# Fitting a nanobody to an ariadne-1-like ligase

The target, a potential E3 ubiquitin-protein ligase, ariadne-1-like, from Endopterygota (possibly a single domain): SLFFIFFRYIFKKAVDILCSCRQTLMYTYVFAYYVKKNNQSVIFEDNQKDLESATECLSEYLERDITSENLADIKQKVQDKYRYCDSRRKVLLEHVHEGYEKEWWDYKE

The starting binder, a 122-residue nanobody: EVQLQASGGGLVQAGGSLRLSCAASGSVFYIGGSAWYRQSPGKERELVAKSLFMKTSYADSVKGRFTISNDAAKNTVDLQMNSLKPEDTAVYYCNARVYYRAGGYPEADDVWGQGTQVTVSS

Predicted complex (target, then binder):
């Protein structure tokens, strides 16, 4: 039915993005363990914390009870949040990779 | 150089609503923590609303009436003000930590916008 198709598409997309964001965060926590503090690591940490908080918000929306009265509102909030999460995930990875290429990172040891 | 441009102020009757907006200029790619302050004549500037890492907080005098939000696509910080009272009359200022590129190098700064006057008549 229309209800089933609607939820399948939106929630599947959101779950996929949430998983990708969590994988990215795991990678970046390992990266951050080895990086010394400098101007770029501070910017990175701010962006990492933002993505972490956004993924927790997305996860919370996905756990809410759905009713006929709140369906449209939850759909919009989930879509807005997973789009935000995916955008911030890409920016975070780009910062790590660009800093690797341009040697912005100072490593421990 | 990065600037914050505030807009949306004006004159409104008590009980009315206004939406303030604060837009980042230049090569900004992210707005982190953000806040709105206000200052009435003869008083100190006070924090009205703050947003950091998806958490918001509000001055007691505006809770339930004001909502801070960010628009990542437009790089704006907004303040929705509902059920306005004459005591909300003030100059409103936005402040945000903006992330931008200077010659391809990522930078971050805390930047203030210019004030915008909000006047609430009874």
């Amino acid at each position: 039915s229309l209800f089933f198709i609607f939820f399948r598409y939106i929630f599947k997309k959101a779950v996929d993005i949430l998983c990708s964001c969590r994988q990215t965060l795991m990678y970046t926590y390992v990266f951050a363990y080895y990086v010394k503090k400098n101007n770029q690591s501070v910017i990175f940490e701010d962006n990492q914390k933002d993505l972490e908080s956004a993924t927790e918000c997305l996860s919370e929306y996905l756990e809410r009870d759905i009713t006929s009265e709140n369906l449209a509102d939850i759909k919009q909030k989930v879509q807005d949040k997973y789009r935000y999460c995916d955008s911030r995930r890409k920016v975070l990875l780009e910062h790590v990779h660009e800093g690797y290429e341009k040697e912005w990172w100072d490593y421990k040891e | 150089e990065v600037q914050l441009q505030a807009s949306g102020g004006g004159l409104v009757q008590a009980g009315g609503s206004l939406r303030l907006s604060c837009a980042a200029s230049g090569s900004v790619f992210y707005i982190g923590g953000s806040a709105w302050y206000r200052q009435s004549p003869g008083k100190e500037r006070e924090l009205v609303a703050k947003s950091l890492f998806m958490k918001t907080s509000y001055a007691d005098s505006v809770k339930g009436r004001f909502t801070i939000s960010n628009d990542a696509a437009k790089n704006t910080v907004d303040l929705q003000m509902n059920s306005l009272k004459p005591e909300d009359t003030a100059v409103y200022y936005c402040n945000a930590r903006v992330y931008y590129r200077a010659g391809g190098y990522p930078e971050a700064d805390d930047v203030w916008g210019q004030g915008t006057q909000v006047t609430v008549s009874s």

The site is mostly helical. One stretch of the target supplies Gln40, Ile43, Asp46 and Asp50, another supplies Tyr84, Arg88, His95 and Glu98, and a loop adds Trp104. All three binder CDR loops reach it. Numbering is sequential along each chain, without antibody conventions.

Every structure and binding effect here comes from computation, not experiment. Each round mutates the template, meaning the best design so far, and is compared with it.

## The CDR3 tip and CDR1

Q: In round 1, which way does affinity move with Y105E, P106R and A108S?

A: Upward, by prediction, so this becomes the template. Arg106 keeps proline's backbone hydrogen bond to target Gln40 and its contact with Trp104, while adding contact with His95 and a salt bridge to Glu98. Glu105 still touches target Trp104 but gives up tyrosine's hold on Gln40. Ser108, like alanine, sits against target Ile43.

Elsewhere, the backbone of binder Gly104 bonds to target Lys102, while binder Phe53 and Tyr99 let go of target Asp46. The new charge pair plausibly helps, but no mutation is tested alone.

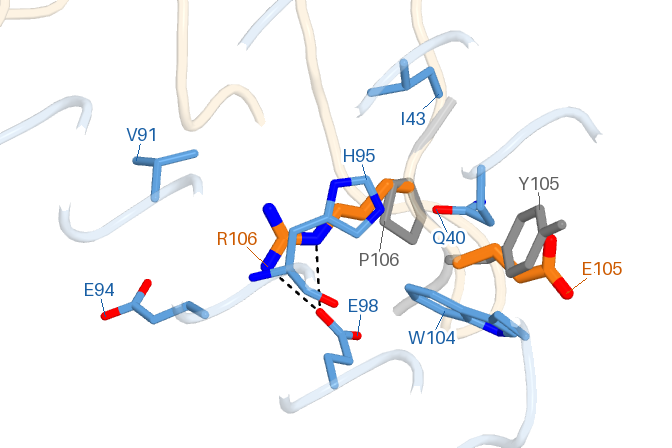
P106R and Y105E near target Gln40, Glu98 and Trp104, with old side chains gray, new ones orange and target residues blue. Each close-up shows one of several predicted models, with close polar atoms joined by dashes; the text counts only contacts that most of the models share.

Q: In round 2, do Y30I and I31L strengthen or weaken the complex?

A: They are predicted to weaken it greatly, leaving no reliable pose. Binder Tyr30 lies against target Asn47, Asp50 and Arg88 and hydrogen-bonds to Asp50, which isoleucine's side chain cannot do. Binder Ile31 only grazes Arg88. Either mutation could be responsible.

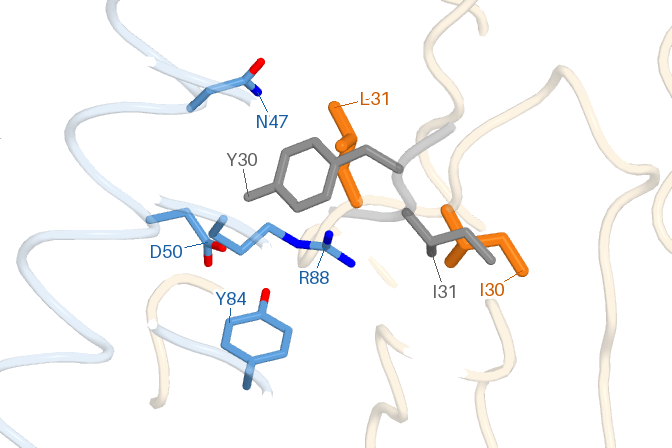
Y30I and I31L, overlaid on the template pose near target Asp50 and Arg88.

Q: In round 3, how does binding shift, if at all, with Y30G?

A: Predicted binding shifts far downward, and the model cannot place the binder with confidence. Glycine removes the ring and its hydroxyl, suggesting that this particular template relies on their contacts around target Asp50.

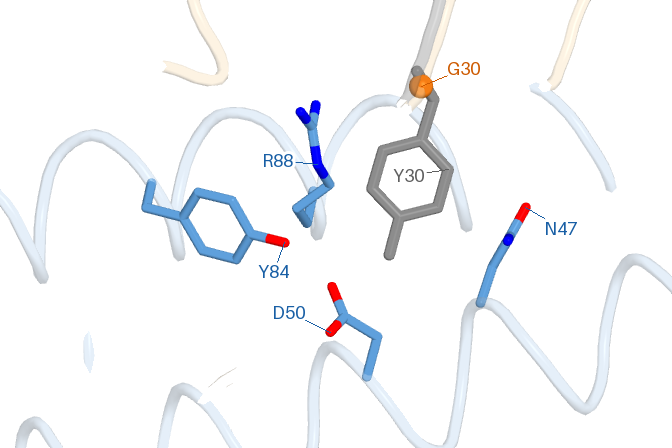
Y30G, overlaid near target Asn47, Asp50 and Arg88.

Q: In round 4, does binding go down after E105G?

A: Yes, computed binding drops sharply, with no dependable pose. Glycine has no side chain to rest on target Trp104, and it may also loosen CDR3.

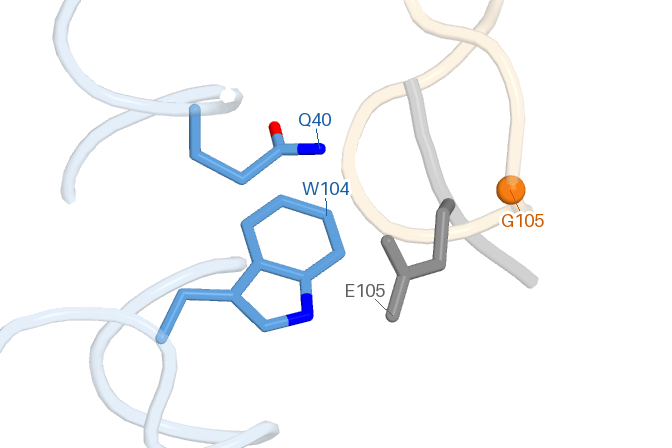
E105G, overlaid near target Gln40 and Trp104.

Q: In round 5, does E105D leave binding intact?

A: No, it is predicted to impair binding badly, and the pose becomes uncertain. Aspartate keeps the charge but is one carbon shorter, so reaching target Trp104 may matter more than charge alone.

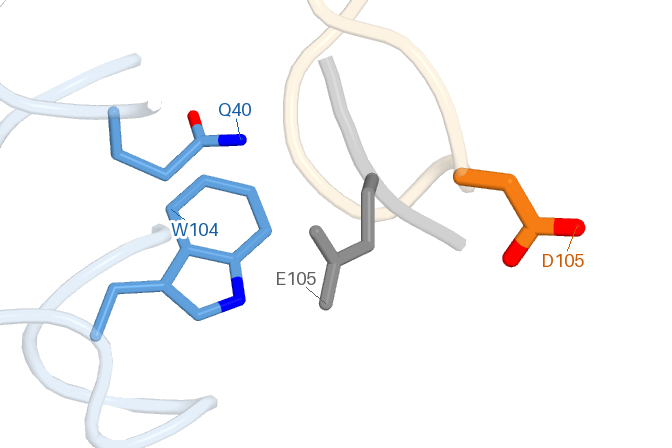
E105D, overlaid beside target Gln40 and Trp104.

Q: In round 6, which way does affinity move with Y30D?

A: Steeply downward in the model. Asp30 forms a salt bridge with target Arg88 in place of tyrosine's contacts, but the pose shifts. Binder Phe29 leaves target Val91, and binder Met54 leaves target Cys57. Repulsion from target Asp50 may contribute. The round 1 template stands.

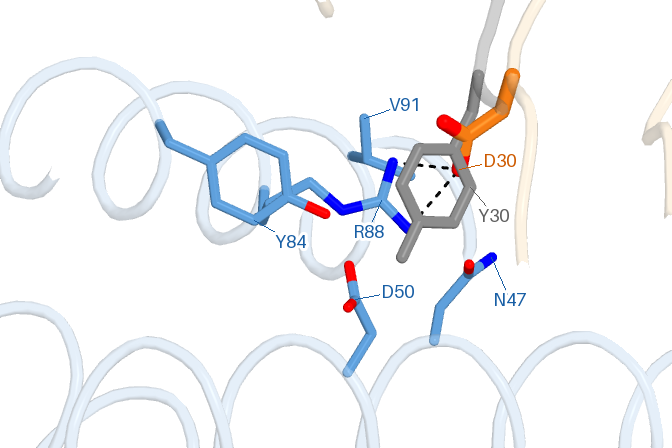
Y30D near target Asp50, Arg88 and Val91.

## Around target Asp46 and Asp50

Q: In round 7, does F53Y strengthen or weaken the complex?

A: It is predicted to strengthen it, and becomes the template. The CDR2 ring still rests against target Lys49 and Asp50, and its new hydroxyl donates a hydrogen bond to Asp46. Binder Tyr99 also recovers its bond to Asp46. The gain likely comes from giving that carboxylate partners without sacrificing ring contact.

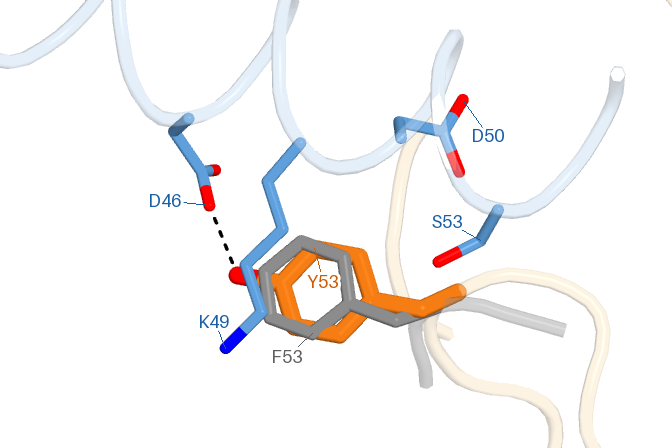
F53Y beside target Asp46, Lys49 and Asp50.

Q: In round 8, how does binding shift with Y30G and V98L?

A: It shifts upward in the prediction, and both mutations join the template. Gly30 gives up tyrosine's contacts and only brushes target Arg88. Binder position 98 has no lasting target contact as valine or leucine. Around them, the backbone bond to Arg88 passes from binder Ile31 to Phe29, binder Tyr99 meets target Asn47, and the backbone of binder Arg106 bonds to target Asn39.

Y30G fares very poorly in round 3, but here it has Tyr53 and Leu98 for company. Either might let the loops settle differently, so neither mutation in this round earns sole credit.

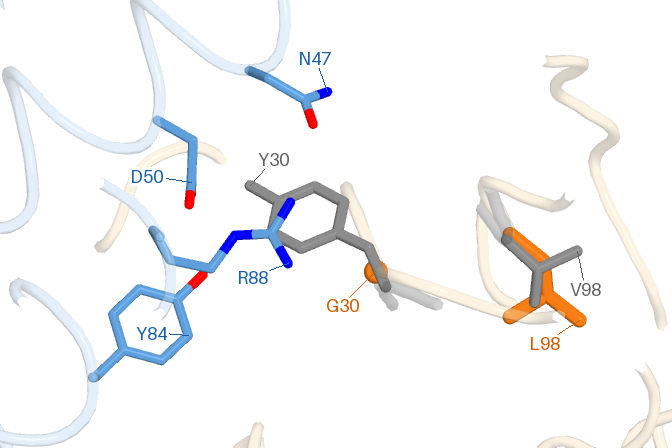
Y30G and V98L, with target Asn47, Asp50, Tyr84 and Arg88.

## Across CDR2 and CDR3

Q: In round 9, does binding go down after M54K, Y99T and E105Q?

A: Yes, predicted binding falls a long way, and no trustworthy pose emerges. Lysine brings charge to where binder Met54 nestles against target Ser53, Ala54 and Tyr84. Threonine is probably too short to span target Ile43, Asp46 and Asn47 as Tyr99 does. Glutamine neutralizes Glu105, which in this template hydrogen-bonds to target Gln40 and Trp104. Any of these could hurt.

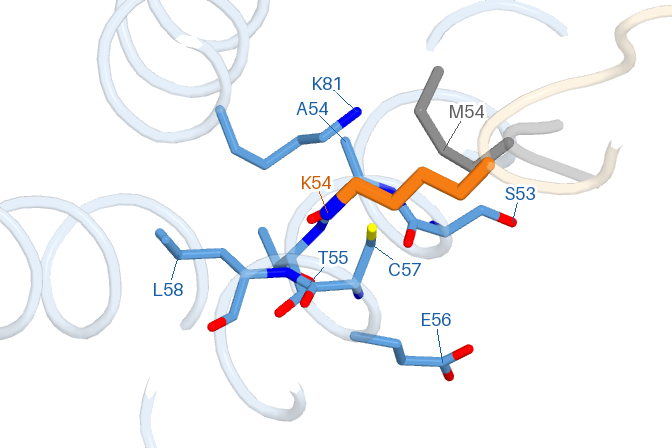
M54K, overlaid near target Ser53, Ala54 and Cys57.

Q: In round 10, do Y53F, R97G and R106Y leave binding intact?

A: No, modelled binding suffers heavily and the placement is unreliable. Phe53 lacks the hydroxyl for target Asp46, and Tyr106 cannot form a salt bridge with target Glu98. Binder Arg97 has only a marginal contact with Asp46, though glycine there might unsettle the loop.

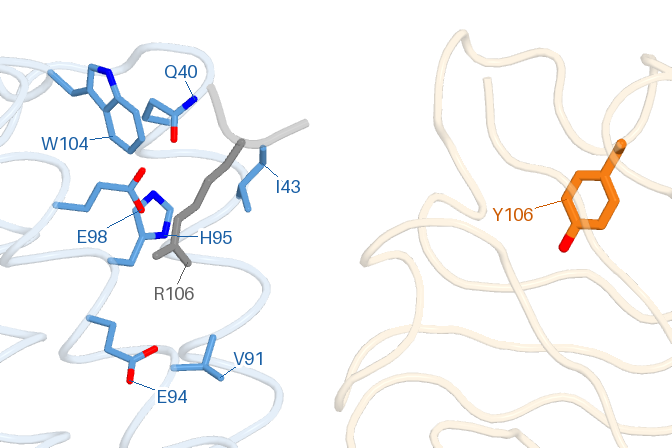
R106Y, overlaid near target His95, Glu98 and Trp104.

Q: In round 11, which way does affinity move with Y53F and R106K?

A: Far downward, by prediction, with no convincing pose. Both mutations look mild, but one removes the hydroxyl that bonds to target Asp46. The other keeps the positive charge while losing arginine's flat guanidinium group, which may suit target His95, Glu98 and Trp104 better. Their effects cannot be separated.

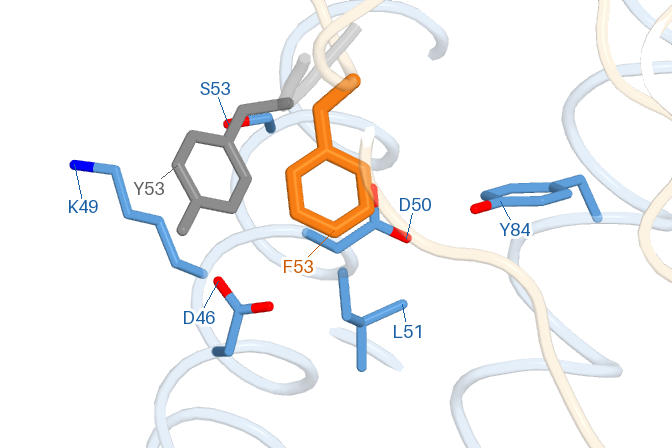
Y53F, overlaid near target Asp46, Lys49 and Asp50.

Q: In round 12, do Y53T, G104Y and R106F strengthen or weaken the complex?

A: They weaken the modelled complex severely, leaving its geometry unresolved. Thr53 loses the ring and Phe106 loses the charge. Tyrosine at binder position 104 adds bulk where glycine's backbone bonds to target Lys102, possibly crowding the loop.

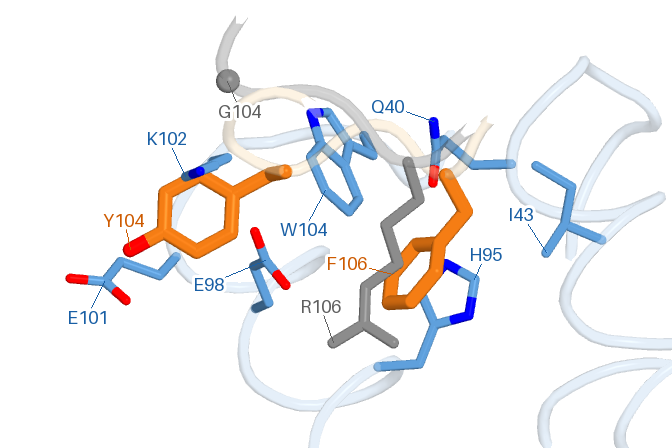
R106F and G104Y, overlaid near target Glu98, Lys102 and Trp104.

Q: In round 13, how does binding shift with R97Y, E105L and S108K?

A: Sharply downward in the prediction, without a settled pose. Leu105 cannot make glutamate's side-chain hydrogen bonds, Lys108 puts a long, charged chain by target Ile43, and Tyr97 removes a positive charge near target Asp46. Which matters most is unclear.

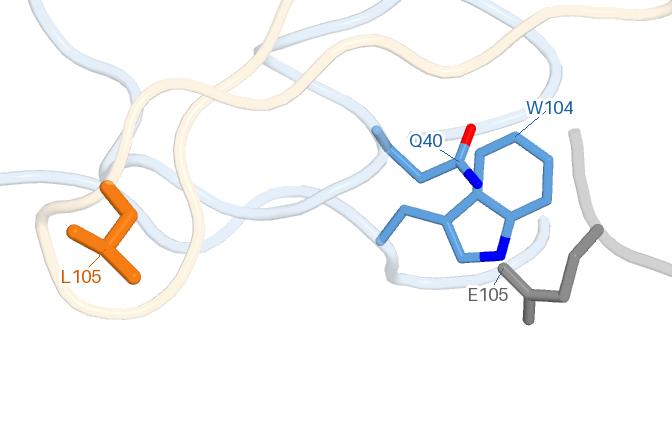
E105L, overlaid near target Gln40 and Trp104.

Q: In round 14, does binding go down after M54L, Y99R and R106L?

A: Yes, it is expected to go down greatly, and the pose is doubtful. Leu106 forfeits the salt bridge to target Glu98. Arg99 could in principle pair with target Asp46, but removes the ring against Ile43. Branched Leu54 may fit less well than flexible methionine.

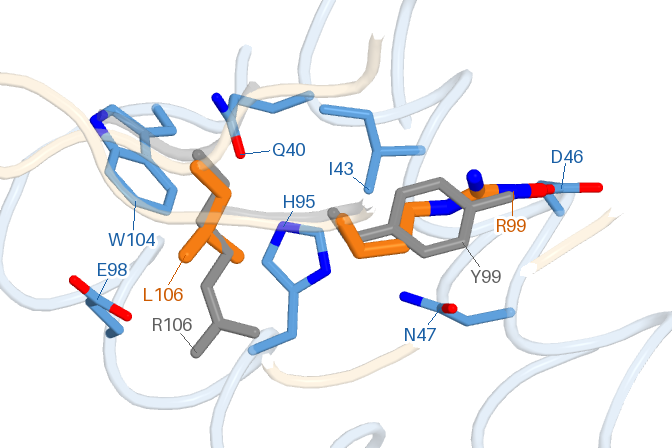
R106L and Y99R, with target Ile43, Asp46, Glu98 and Trp104.

Q: In round 15, do Y53Q, R97Y and R101S leave binding intact?

A: No, predicted binding is much poorer, with no credible placement. Gln53 lacks the ring, and Tyr97 drops a charge near target Asp46. Ser101 escapes arginine's like-charge neighbor, target Lys102, but also surrenders a salt bridge to Glu98. The round 8 template stays.

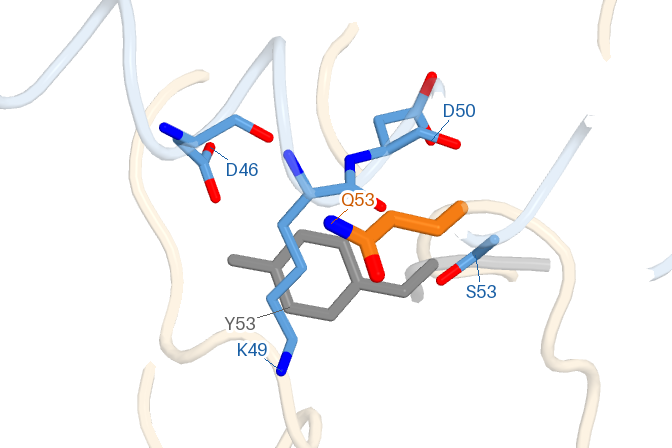
Y53Q, overlaid near target Asp46, Lys49 and Asp50.

## Binder positions 105 and 53

Q: In round 16, which way does affinity move with E105M?

A: Strongly downward, as computed. Methionine has length but no lasting target contact, whereas glutamate bonds to target Gln40 and Trp104. The pose moves, separating binder Tyr99 from target Asn47 and binder Arg106 from target Asn39. Together with rounds 4 and 5, this suggests that both reach and polarity count.

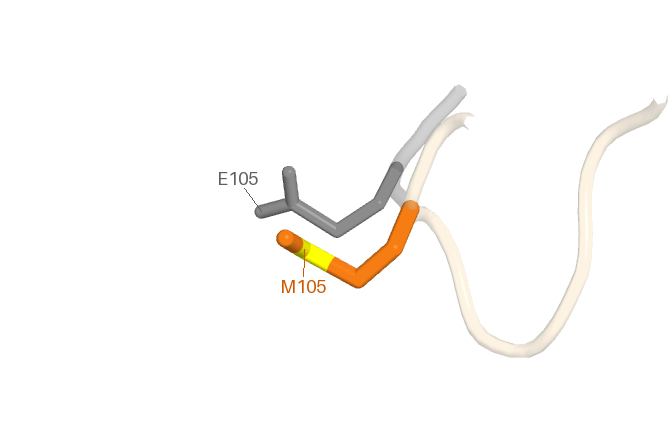
E105M, with the old binder laid onto the new pose and no target residue close enough to draw.

Q: In round 17, does Y53R strengthen or weaken the complex?

A: It weakens it greatly in the prediction. Arginine might seem suited to target Asp46 and Asp50, yet the binder relocates and Arg53 lands against target Glu103 and Trp104. Binder Met54, Tyr99 and Glu105 all lose contacts. Complementary charge apparently cannot replace the ring's fit.

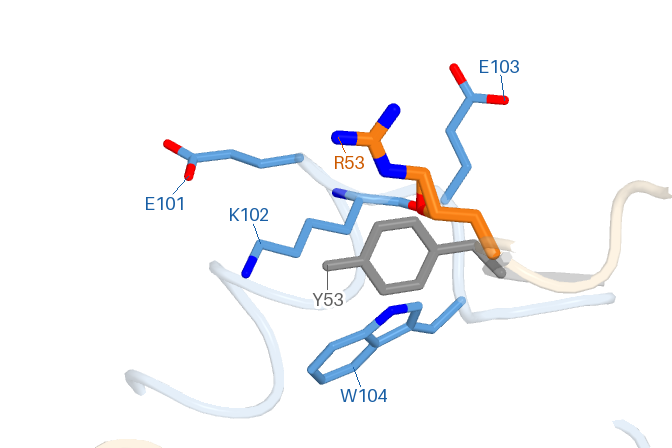
Y53R in the new pose, near target Glu103 and Trp104.

Q: In round 18, how does binding shift with Y53N?

A: Predicted binding shifts far downward. Asparagine can hydrogen-bond but is probably too short to stand in for tyrosine, and it holds no steady contact. The binder moves, pulling Tyr99 off target Asn47 and Glu105 off target Trp104.

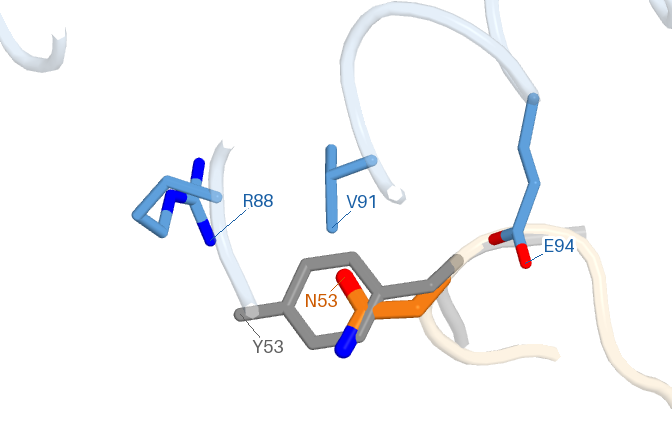
Y53N in the new pose, near target Arg88, Val91 and Glu94.

## What this target wants

The best design comes from round 8 and carries Y30G, F53Y, V98L, Y105E, P106R and A108S. Its modelled interface is confident, and it is predicted to bind far better than the starting nanobody.

Its sequence: EVQLQASGGGLVQAGGSLRLSCAASGSVFGIGGSAWYRQSPGKERELVAKSLYMKTSYADSVKGRFTISNDAAKNTVDLQMNSLKPEDTAVYYCNARLYYRAGGERESDDVWGQGTQVTVSS

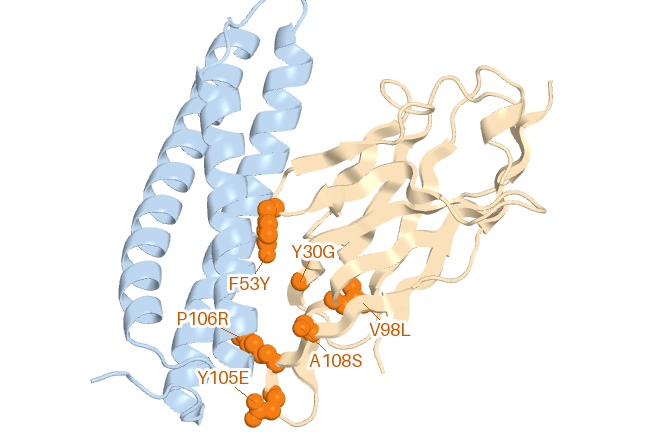
The final complex, with the target pale blue, the binder pale orange and side chains that differ from the start as orange spheres.

The predictions favor tyrosine at binder position 53, with its ring against target Lys49 and Asp50 and its hydroxyl on Asp46. They also favor glutamate at 105, long and polar enough to engage target Gln40 and Trp104. Single mutations support both choices.

Evidence for the rest comes from modelled contacts and combined mutations. It points to Arg101 and Arg106 facing target Glu98, Tyr99 spanning target Ile43, Asp46 and Asn47, and uncharged Met54 against target Tyr84. Small binder residues suit positions 104 and 108. In CDR1, binder Phe29 holds target Arg88 and Val91, while glycine at 30 is favored only in the design that also has Tyr53 and Leu98.

The predictions argue against replacing the ring at 53, shortening Glu105 or making it nonpolar, and putting aspartate at 30. Every combination that replaces Arg106 also fares poorly, even with lysine.